How does a binder satisfy a surface that mixes opposite charges with exposed nonpolar groups? That is the problem at this site on a winged helix-turn-helix DNA-binding protein, where one helical stretch presents arginines, a tyrosine ring and a pair of acids, with a proline and a leucine nearby. The binder is a nanobody.

The target sequence is: MSTSTAEVTQEDRLSQSEYRERLRELPPSAKLVAKVLESDAPLSQGQLADESLLPDRTVRYALNRLEDAGLVGSRYSFKDARKQVYYLNRNA

The starting nanobody is: DVQLVESGGGLVQPGGSLRLSCAASGDTFGLYRMGWYRQAPGKQRELVATITSSGRTNYADSVKGRFTISRDNAKNTVYLQMNSLRPEDTAVYYCNADVVRGDFDVSEYWGQGTLVTVSS

Computed backbone of the complex, before any changes:
């Protein structure tokens, strides 16, 4: 049925314009983390800290802001099921 | 500066429950993430649970299903409801907070700790 399937599919992904509009309103640390994910997702928090050159606590804050805005999702890593990796919730 | 004050620790029998509280005071503008760590004698400090100002939670695997973190943003207070306590939960429990001070500056603060002893 379209309600359950369509809502999950559509709400998991954002158009490019919605993504950019929401990201515009977030702090610079969240913008930086988002840009790293645009290039190299999926990445763990530690990989994001390494690639963004931000402290771990700052990456953690940025990811939470991105998740709250619906711009980023997470899943468990195939390589280590105890670690989460992050990805962008936008259409390609 | 931010001060974190824990309360609610004590002695409890296995299978029992305790509720910890931690109140933040001082320069709390930017207080964003609060949580609990614990340290048993002879062991390294470990994460127990965290909660952000938006209510996003994270739990250590060892406490999932038994502990619940919650938060009152108006009071800058975090709570840890600990159920089905086991002797392995015996530790000093430390409150922890992340406070956003600038675009890339997140400061960390710690409480002095509250002892939880689970013993028959």
């Amino acid at each position: 049925m379209s309600t359950s399937t369509a809502e999950v599919t559509q709400e998991d992904r954002l158009s490019q314009s919605e993504y950019r509009e929401r990201l515009r309103e977030l702090p610079p640390s969240a913008k930086l983390v988002a840009k790293v994910l645009e290039s190299d997702a999926p990445l763990s928090q530690g990989q994001l800290a390494d690639e963004s050159l931000l402290p771990d606590r700052t990456v953690r804050y940025a990811l939470n802001r991105l998740e709250d805005a619906g711009l980023v999702g997470s899943r468990y890593s195939f390589k280590d099921a105890r670690k989460q990796v992050y990805y962008l919730n936008r259409n390609a | 500066d931010v001060q974190l004050v824990e309360s609610g620790g004590g002695l409890v029998q296995p299978g029992g429950s305790l509720r910890l509280s931690c109140a933040a005071s001082g320069d709390t503008f930017g207080l964003y993430r609060m949580g609990w760590y614990r340290q048993a004698p002879g062991k390294q400090r470990e994460l127990v649970a965290t909660i952000t100002s938006s209510g996003r939670t994270n739990y250590a695997d060892s406490v999932k299903g038994r502990f619940t973190i919650s938060r009152d943003n108006a009071k800058n207070t975090v709570y840890l409801q600990m159920n089905s306590l086991r002797p392995e939960d015996t530790a000093v429990y430390y409150c922890n907070a992340d406070v956003v001070r600038g675009d890339f500056d997140v400061s960390e603060y710690w409480g002095q700790g509250t002892l939880v002893t689970v013993s028959s």

Every structure and every change in binding described here comes from a computer prediction, with nothing measured in the laboratory. Residues are numbered sequentially along each chain, without an antibody numbering scheme.

In the starting model, the binder's CDR1 loop sets Tyr32 against the target's Tyr61 and Asn64, while CDR2 faces the target's Asn64, Glu67 and Asp68. CDR3 covers the target's Arg57, Arg60 and Tyr61 and extends to its Pro28. Each mutant is made from the running best, which at first is the starting nanobody.

Which direction does predicted binding move with Asp98→Pro in the binder's CDR3?

Sharply downward. Asp98 forms a salt bridge with the target's Arg60, and with proline in its place the nanobody has no reliable modelled position on the target. Proline both removes the negative charge and constrains the backbone, so this mutant alone cannot separate the two effects.

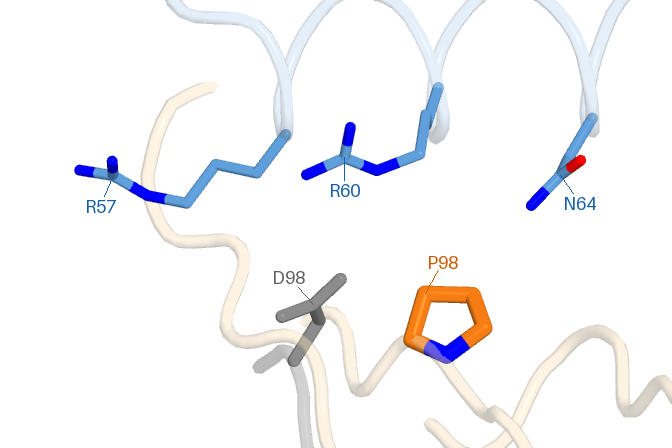
Asp98→Pro is shown with the old side chain in gray, the new one in orange, and the target's Arg57, Arg60 and Asn64 in blue. Throughout, dashed lines are the polar contacts of just the one model drawn; the text goes by what most predictions agree on, which may be fewer bonds.

Does Arg56→Ile in CDR2 reduce the binder's predicted affinity for the target?

Yes, it reduces it greatly. Arg56 lies against the target's Glu67 and pairs its positive charge with Asp68. Isoleucine offers these acids neither a countercharge nor a side-chain hydrogen bond, which may be why no convincing complex emerges.

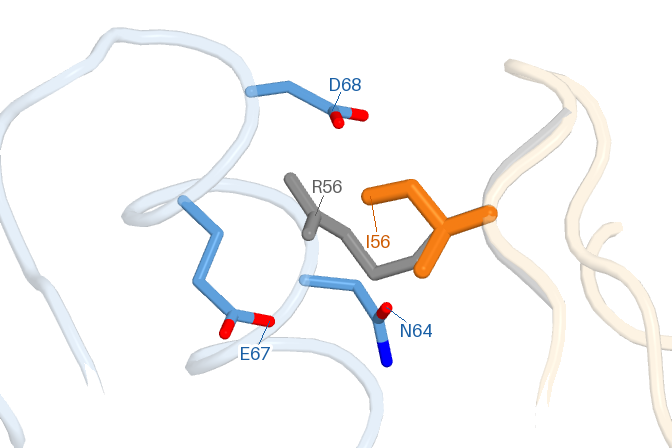
Arg56→Ile is laid onto the earlier design's pose, beside the target's Asn64, Glu67 and Asp68.

Is Asp103→Pro in CDR3 expected to help binding, hurt it, or be neutral?

It is expected to hurt badly. The binder's Asp103 rests against the target's Pro28, whereas the mutant cannot be placed with confidence. No salt bridge to the target is at stake, so one possibility is that proline disturbs the shape of the loop.

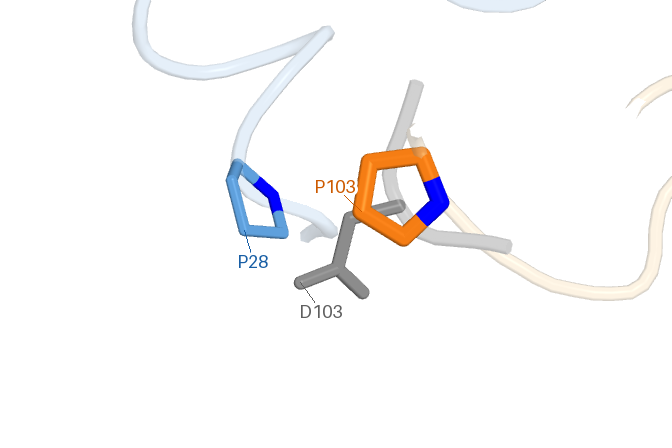
Asp103→Pro is overlaid on the earlier design's pose, next to the target's Pro28.

How does modelled binding shift, if at all, with Thr52→Ile in CDR2?

It shifts upward, and this mutant becomes the running best. Both side chains sit against the target's Asn64, but isoleucine keeps threonine's branched shape while offering more nonpolar surface, which plausibly makes a snugger fit. Elsewhere, the binder's Asp103 gains contact with the target's Pro27, and the backbone of the binder's Phe104 loses a hydrogen bond to the target's Thr58. Ile52 is carried forward.

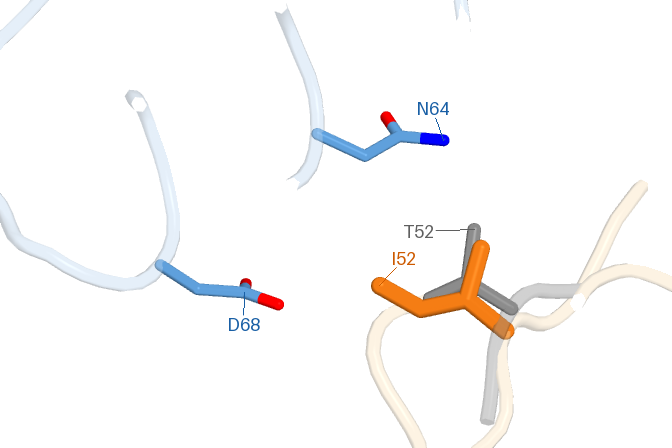
Thr52→Ile appears with the target's Asn64 and Asp68.

Does the Asp105→Glu mutant, altered in CDR3, hold on to the target more tightly?

Seemingly not; its predicted grip loosens. Neither acid makes steady contact with the target. The binder's Phe104 recovers its backbone hydrogen bond to the target's Thr58, and its Asp103 leaves the target's Pro27. The longer side chain may nudge the loop, but these contacts do not explain the decline.

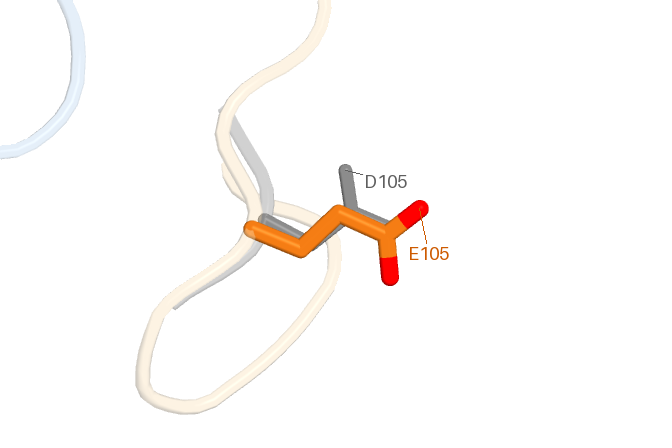
Asp105→Glu is shown with no target residue close enough to be drawn.

Which way does computed binding go with Asp98→Asn?

Far downward. The salt bridge from the binder's Asp98 to the target's Arg60 dwindles to a glancing contact. Asparagine is almost the same size and shape as aspartate but is neutral, so the result points to the negative charge as what this position supplies.

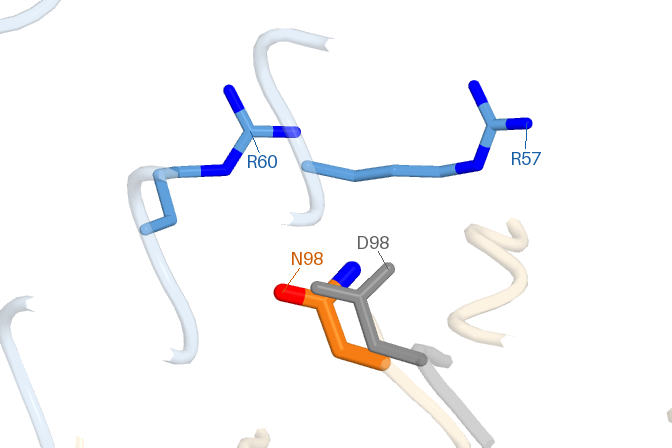
Asp98→Asn is seen beside the target's Arg57 and Arg60.

Does Val106→Pro in CDR3 lower the binder's expected affinity?

Yes, by a wide margin. Val106 nestles against the target's Arg57 and Tyr61, and its backbone forms a hydrogen bond with Arg57. The proline mutant finds no dependable binding arrangement. Proline lacks a backbone NH and restricts the loop's shape, so it probably cannot reproduce valine's fit despite being nonpolar too.

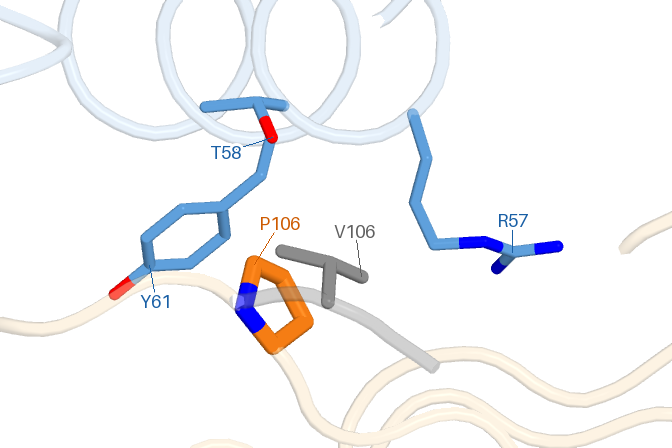
Val106→Pro is drawn with the target's Arg57, Thr58 and Tyr61.

How does Glu108→Gly in CDR3 rate for predicted binding: helpful, harmful or neutral?

Helpful, and this mutant takes over as the running best. The binder's Glu108 forms a salt bridge with the target's Arg57 in the starting model, but once Ile52 is present it only grazes Arg57 and Arg60. Glycine scarcely reaches Arg57 either.

The notable change is at the binder's Asp98, which now lies against Arg57 and forms a salt bridge with it as well as with Arg60. Removing a loosely engaged acid may free Arg57 to pair with a better placed one. The binder's Tyr32 also gains contact with the target's Arg65, while its Asp103 loses the target's Pro27 and its Val106 loses the backbone hydrogen bond to Arg57. Gly108 is carried forward with Ile52.

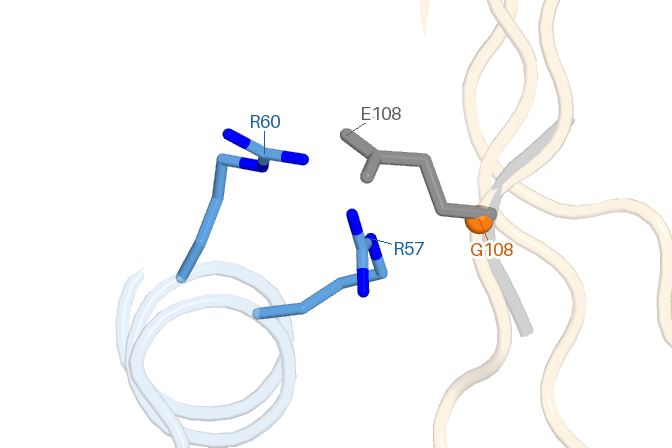
Glu108→Gly is shown near the target's Arg57 and Arg60.

Does the Val106→Asp mutant grip the target more firmly?

Apparently not; its modelled hold is far weaker. In the running best, the binder's Val106 fits against the target's Arg57, Thr58 and Tyr61, and with aspartate no trustworthy complex forms. An acid near an arginine can look attractive, but this spot likely calls for nonpolar contact with the tyrosine ring and the arginine's carbon chain, where shielding a charge from water is costly.

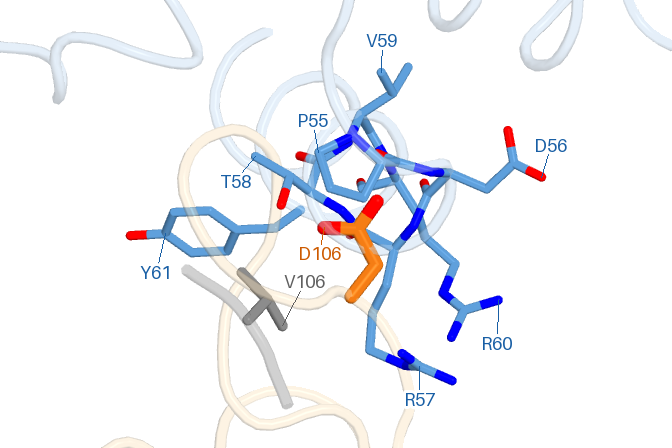
Val106→Asp is laid onto the earlier design's pose, among target residues including Arg57, Thr58 and Tyr61.

In which direction does Asp98→Gln take predicted binding?

Steeply downward. The binder's Asp98 now bridges the target's Arg57 and Arg60, and the glutamine mutant has no well-defined place on the target. Glutamine can form hydrogen bonds, but it is longer and uncharged. Proline, asparagine and glutamine all remove the charge, which is the simplest explanation for their shared outcome.

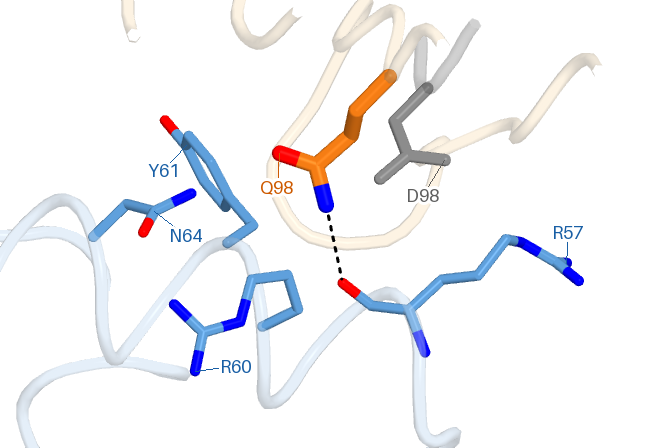
Asp98→Gln appears with the target's Arg57, Arg60, Tyr61 and Asn64.

With Gly108 now present, does Asp105→Glu reduce computed affinity?

Yes, and this time the drop is large. The binder's Asp105 only brushes the target's Thr58, yet lengthening it leaves the whole binding arrangement uncertain. So faint a contact does not account for the loss. Since glutamate fares worse in both backgrounds, aspartate may help CDR3 keep its shape.

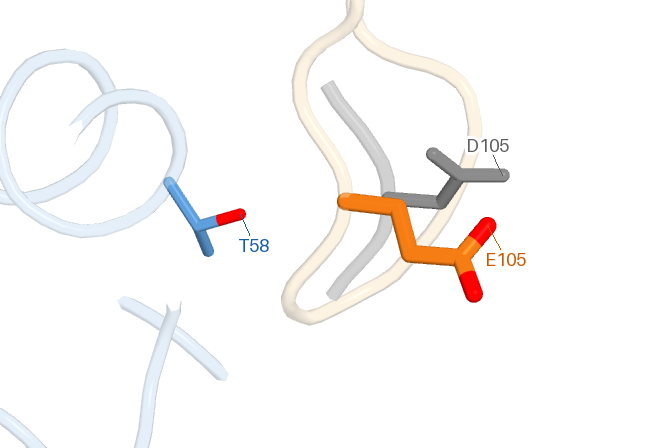
Asp105→Glu is overlaid on the earlier design's pose, near the target's Thr58.

Does Arg33→Thr in CDR1 help, hurt or make no difference?

It hurts predicted binding severely. The binder's Arg33 lies against the target's Arg60, putting like charges close together. Threonine removes that repulsion but also gives up the contact, and merely skims the target's Asn64. The binder's Arg56 loses its hydrogen bonds to Asn64 as well. The lost contacts seem to outweigh any electrostatic relief.

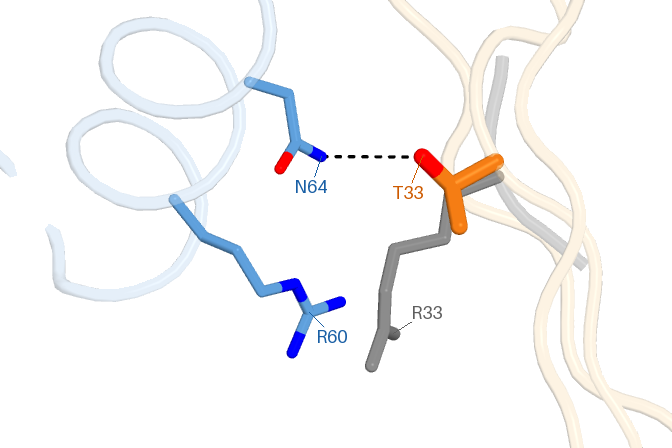
Arg33→Thr is drawn beside the target's Arg60 and Asn64.

Can you say how expected binding shifts, if at all, with Asp103→Arg?

It shifts strongly downward. The contact between the binder's Asp103 and the target's Pro28 gives way to a complex too uncertain to interpret. Arginine reverses the charge and adds considerable length. Taken with the proline result, this suggests that a small acidic residue suits this part of the loop, though size, charge and backbone effects remain entangled.

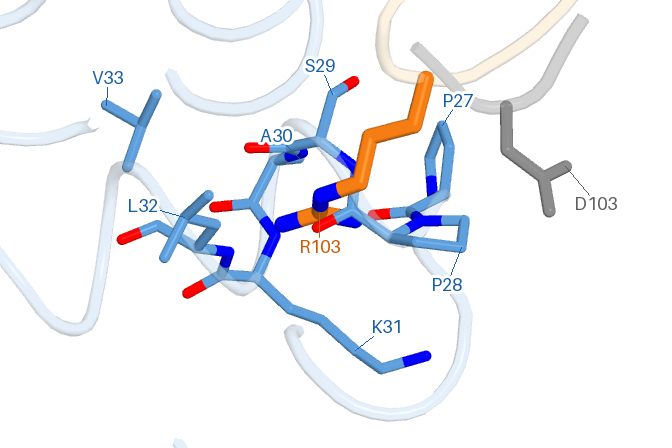
Asp103→Arg is laid onto the earlier design's pose, beside the target's stretch from Pro27 to Val33.

Does the Arg33→Leu mutant cling to the target more tightly?

Seemingly not; its predicted grip stays similar, and the running best keeps Arg33. Leucine preserves the contact with the target's Arg60 without the like charge. Set beside threonine, it suggests that enough bulk to reach Arg60 matters more here than charge does.

Other contacts move too, which clouds that reading. The binder's Tyr37, Asn58 and Tyr59 (through its backbone) gain hydrogen bonds to the target's Arg60, Gln84 and Tyr76, respectively. Meanwhile, the binder's Tyr32 and Asp103 part from the target's Arg65 and Pro28, and its Phe104 loses the backbone hydrogen bond to Thr58. These gains and losses may roughly cancel.

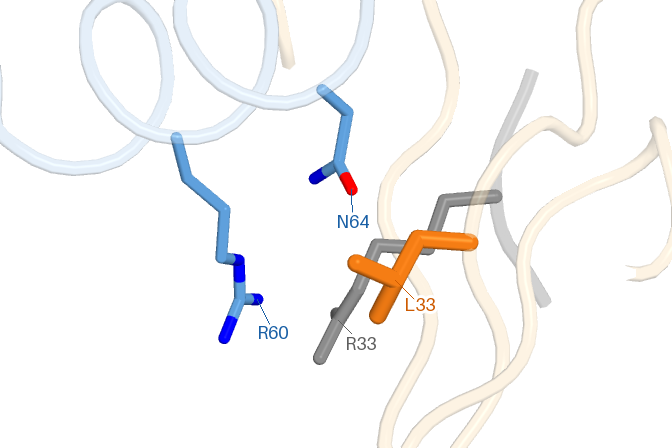
Arg33→Leu is shown with the target's Arg60 and Asn64.

Which direction does modelled binding move with Gly108→Asp?

A long way downward. Aspartate presses against the target's Arg57, which glycine hardly meets, and the backbones of the binder's Asp103 and Val106 gain hydrogen bonds to the target's Ser29 and Arg57, respectively. However, the binder's Asp98 loses both its close contact and its salt bridge with Arg57. As with glutamate, an acid at position 108 appears to draw Arg57 away from a better partner, and the added contacts do not compensate.

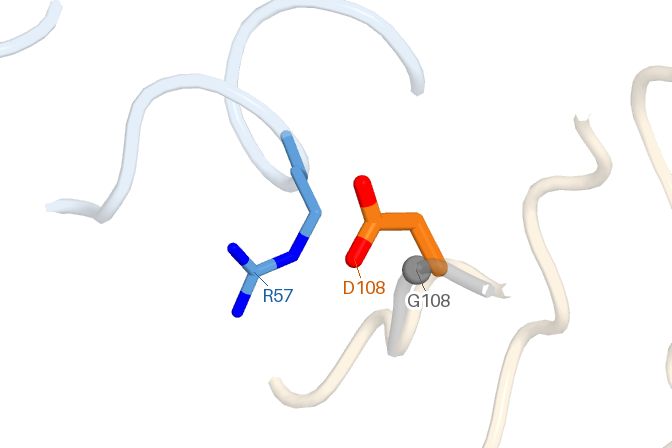
Gly108→Asp is seen next to the target's Arg57.

Does Arg56→Ile reduce predicted affinity when Ile52 and Gly108 are in place?

Yes, it again reduces it greatly. Here the binder's Arg56 forms salt bridges with the target's Glu67 and Asp68, and hydrogen bonds with the side chain and backbone of Asn64. Isoleucine simply leans on Asp68, presumably a poor match for an acid. Farther away, the binder's Asp98 loses its salt bridge to Arg57 and its Phe104 loses the hydrogen bond to Thr58, although its Asp103 gains contact with the target's Pro27 and hydrogen bonds to Ser29.

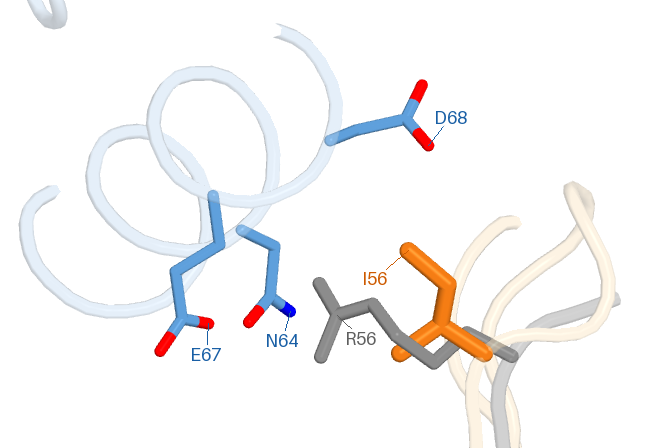
Arg56→Ile appears beside the target's Asn64, Glu67 and Asp68.

Is Arg56→Thr helpful, harmful or neutral for computed binding?

Harmful, though less so than isoleucine. Threonine makes a hydrogen bond to the target's Asp68 but gives up arginine's salt bridges and its bonds to Asn64. The order makes chemical sense for an acidic patch: a long positive side chain fares best, a short polar one seems to recover part of the benefit, and a nonpolar one fares worst.

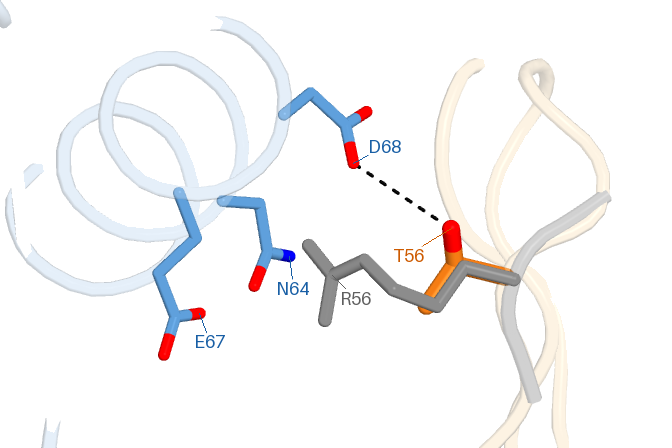
Arg56→Thr is drawn with the target's Asn64, Glu67 and Asp68.

Which design comes out best overall?

It is the nanobody carrying Thr52→Ile and Glu108→Gly. Its predicted binding is far better than that of the starting design, although its modelled interface is only moderately confident.

Its sequence is: DVQLVESGGGLVQPGGSLRLSCAASGDTFGLYRMGWYRQAPGKQRELVATIISSGRTNYADSVKGRFTISRDNAKNTVYLQMNSLRPEDTAVYYCNADVVRGDFDVSGYWGQGTLVTVSS

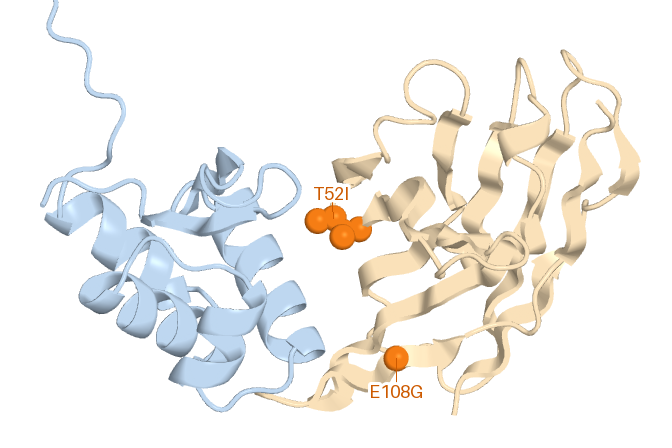
The whole final complex shows the target in pale blue and the binder in pale orange, with the changes Thr52→Ile and Glu108→Gly marked by orange spheres.

What does this target want from a binder?

The predictions favor complementary charges at both ends of the target's helical stretch: the binder's Asp98 facing Arg57 and Arg60, and its Arg56 facing Glu67 and Asp68. Alongside these, they favor close nonpolar contact, with the binder's Val106 against the target's Arg57, Thr58 and Tyr61, and its Ile52 against Asn64. Binder position 33 appears to need enough bulk to reach the target's Arg60, which either arginine or leucine provides. The binder's Tyr32, Ser54, Val100 and Phe104 also line the modelled interface, but no mutation tests them.

The predictions disfavor neutral replacements at binder positions 56 and 98, a charge in place of Val106, and proline at 98, 103 or 106. They prefer aspartate at 103 and 105 to the alternatives tried, even though direct contact there is modest. At 108 they favor glycine over either acid, apparently because it leaves the target's Arg57 free to pair with the binder's Asp98.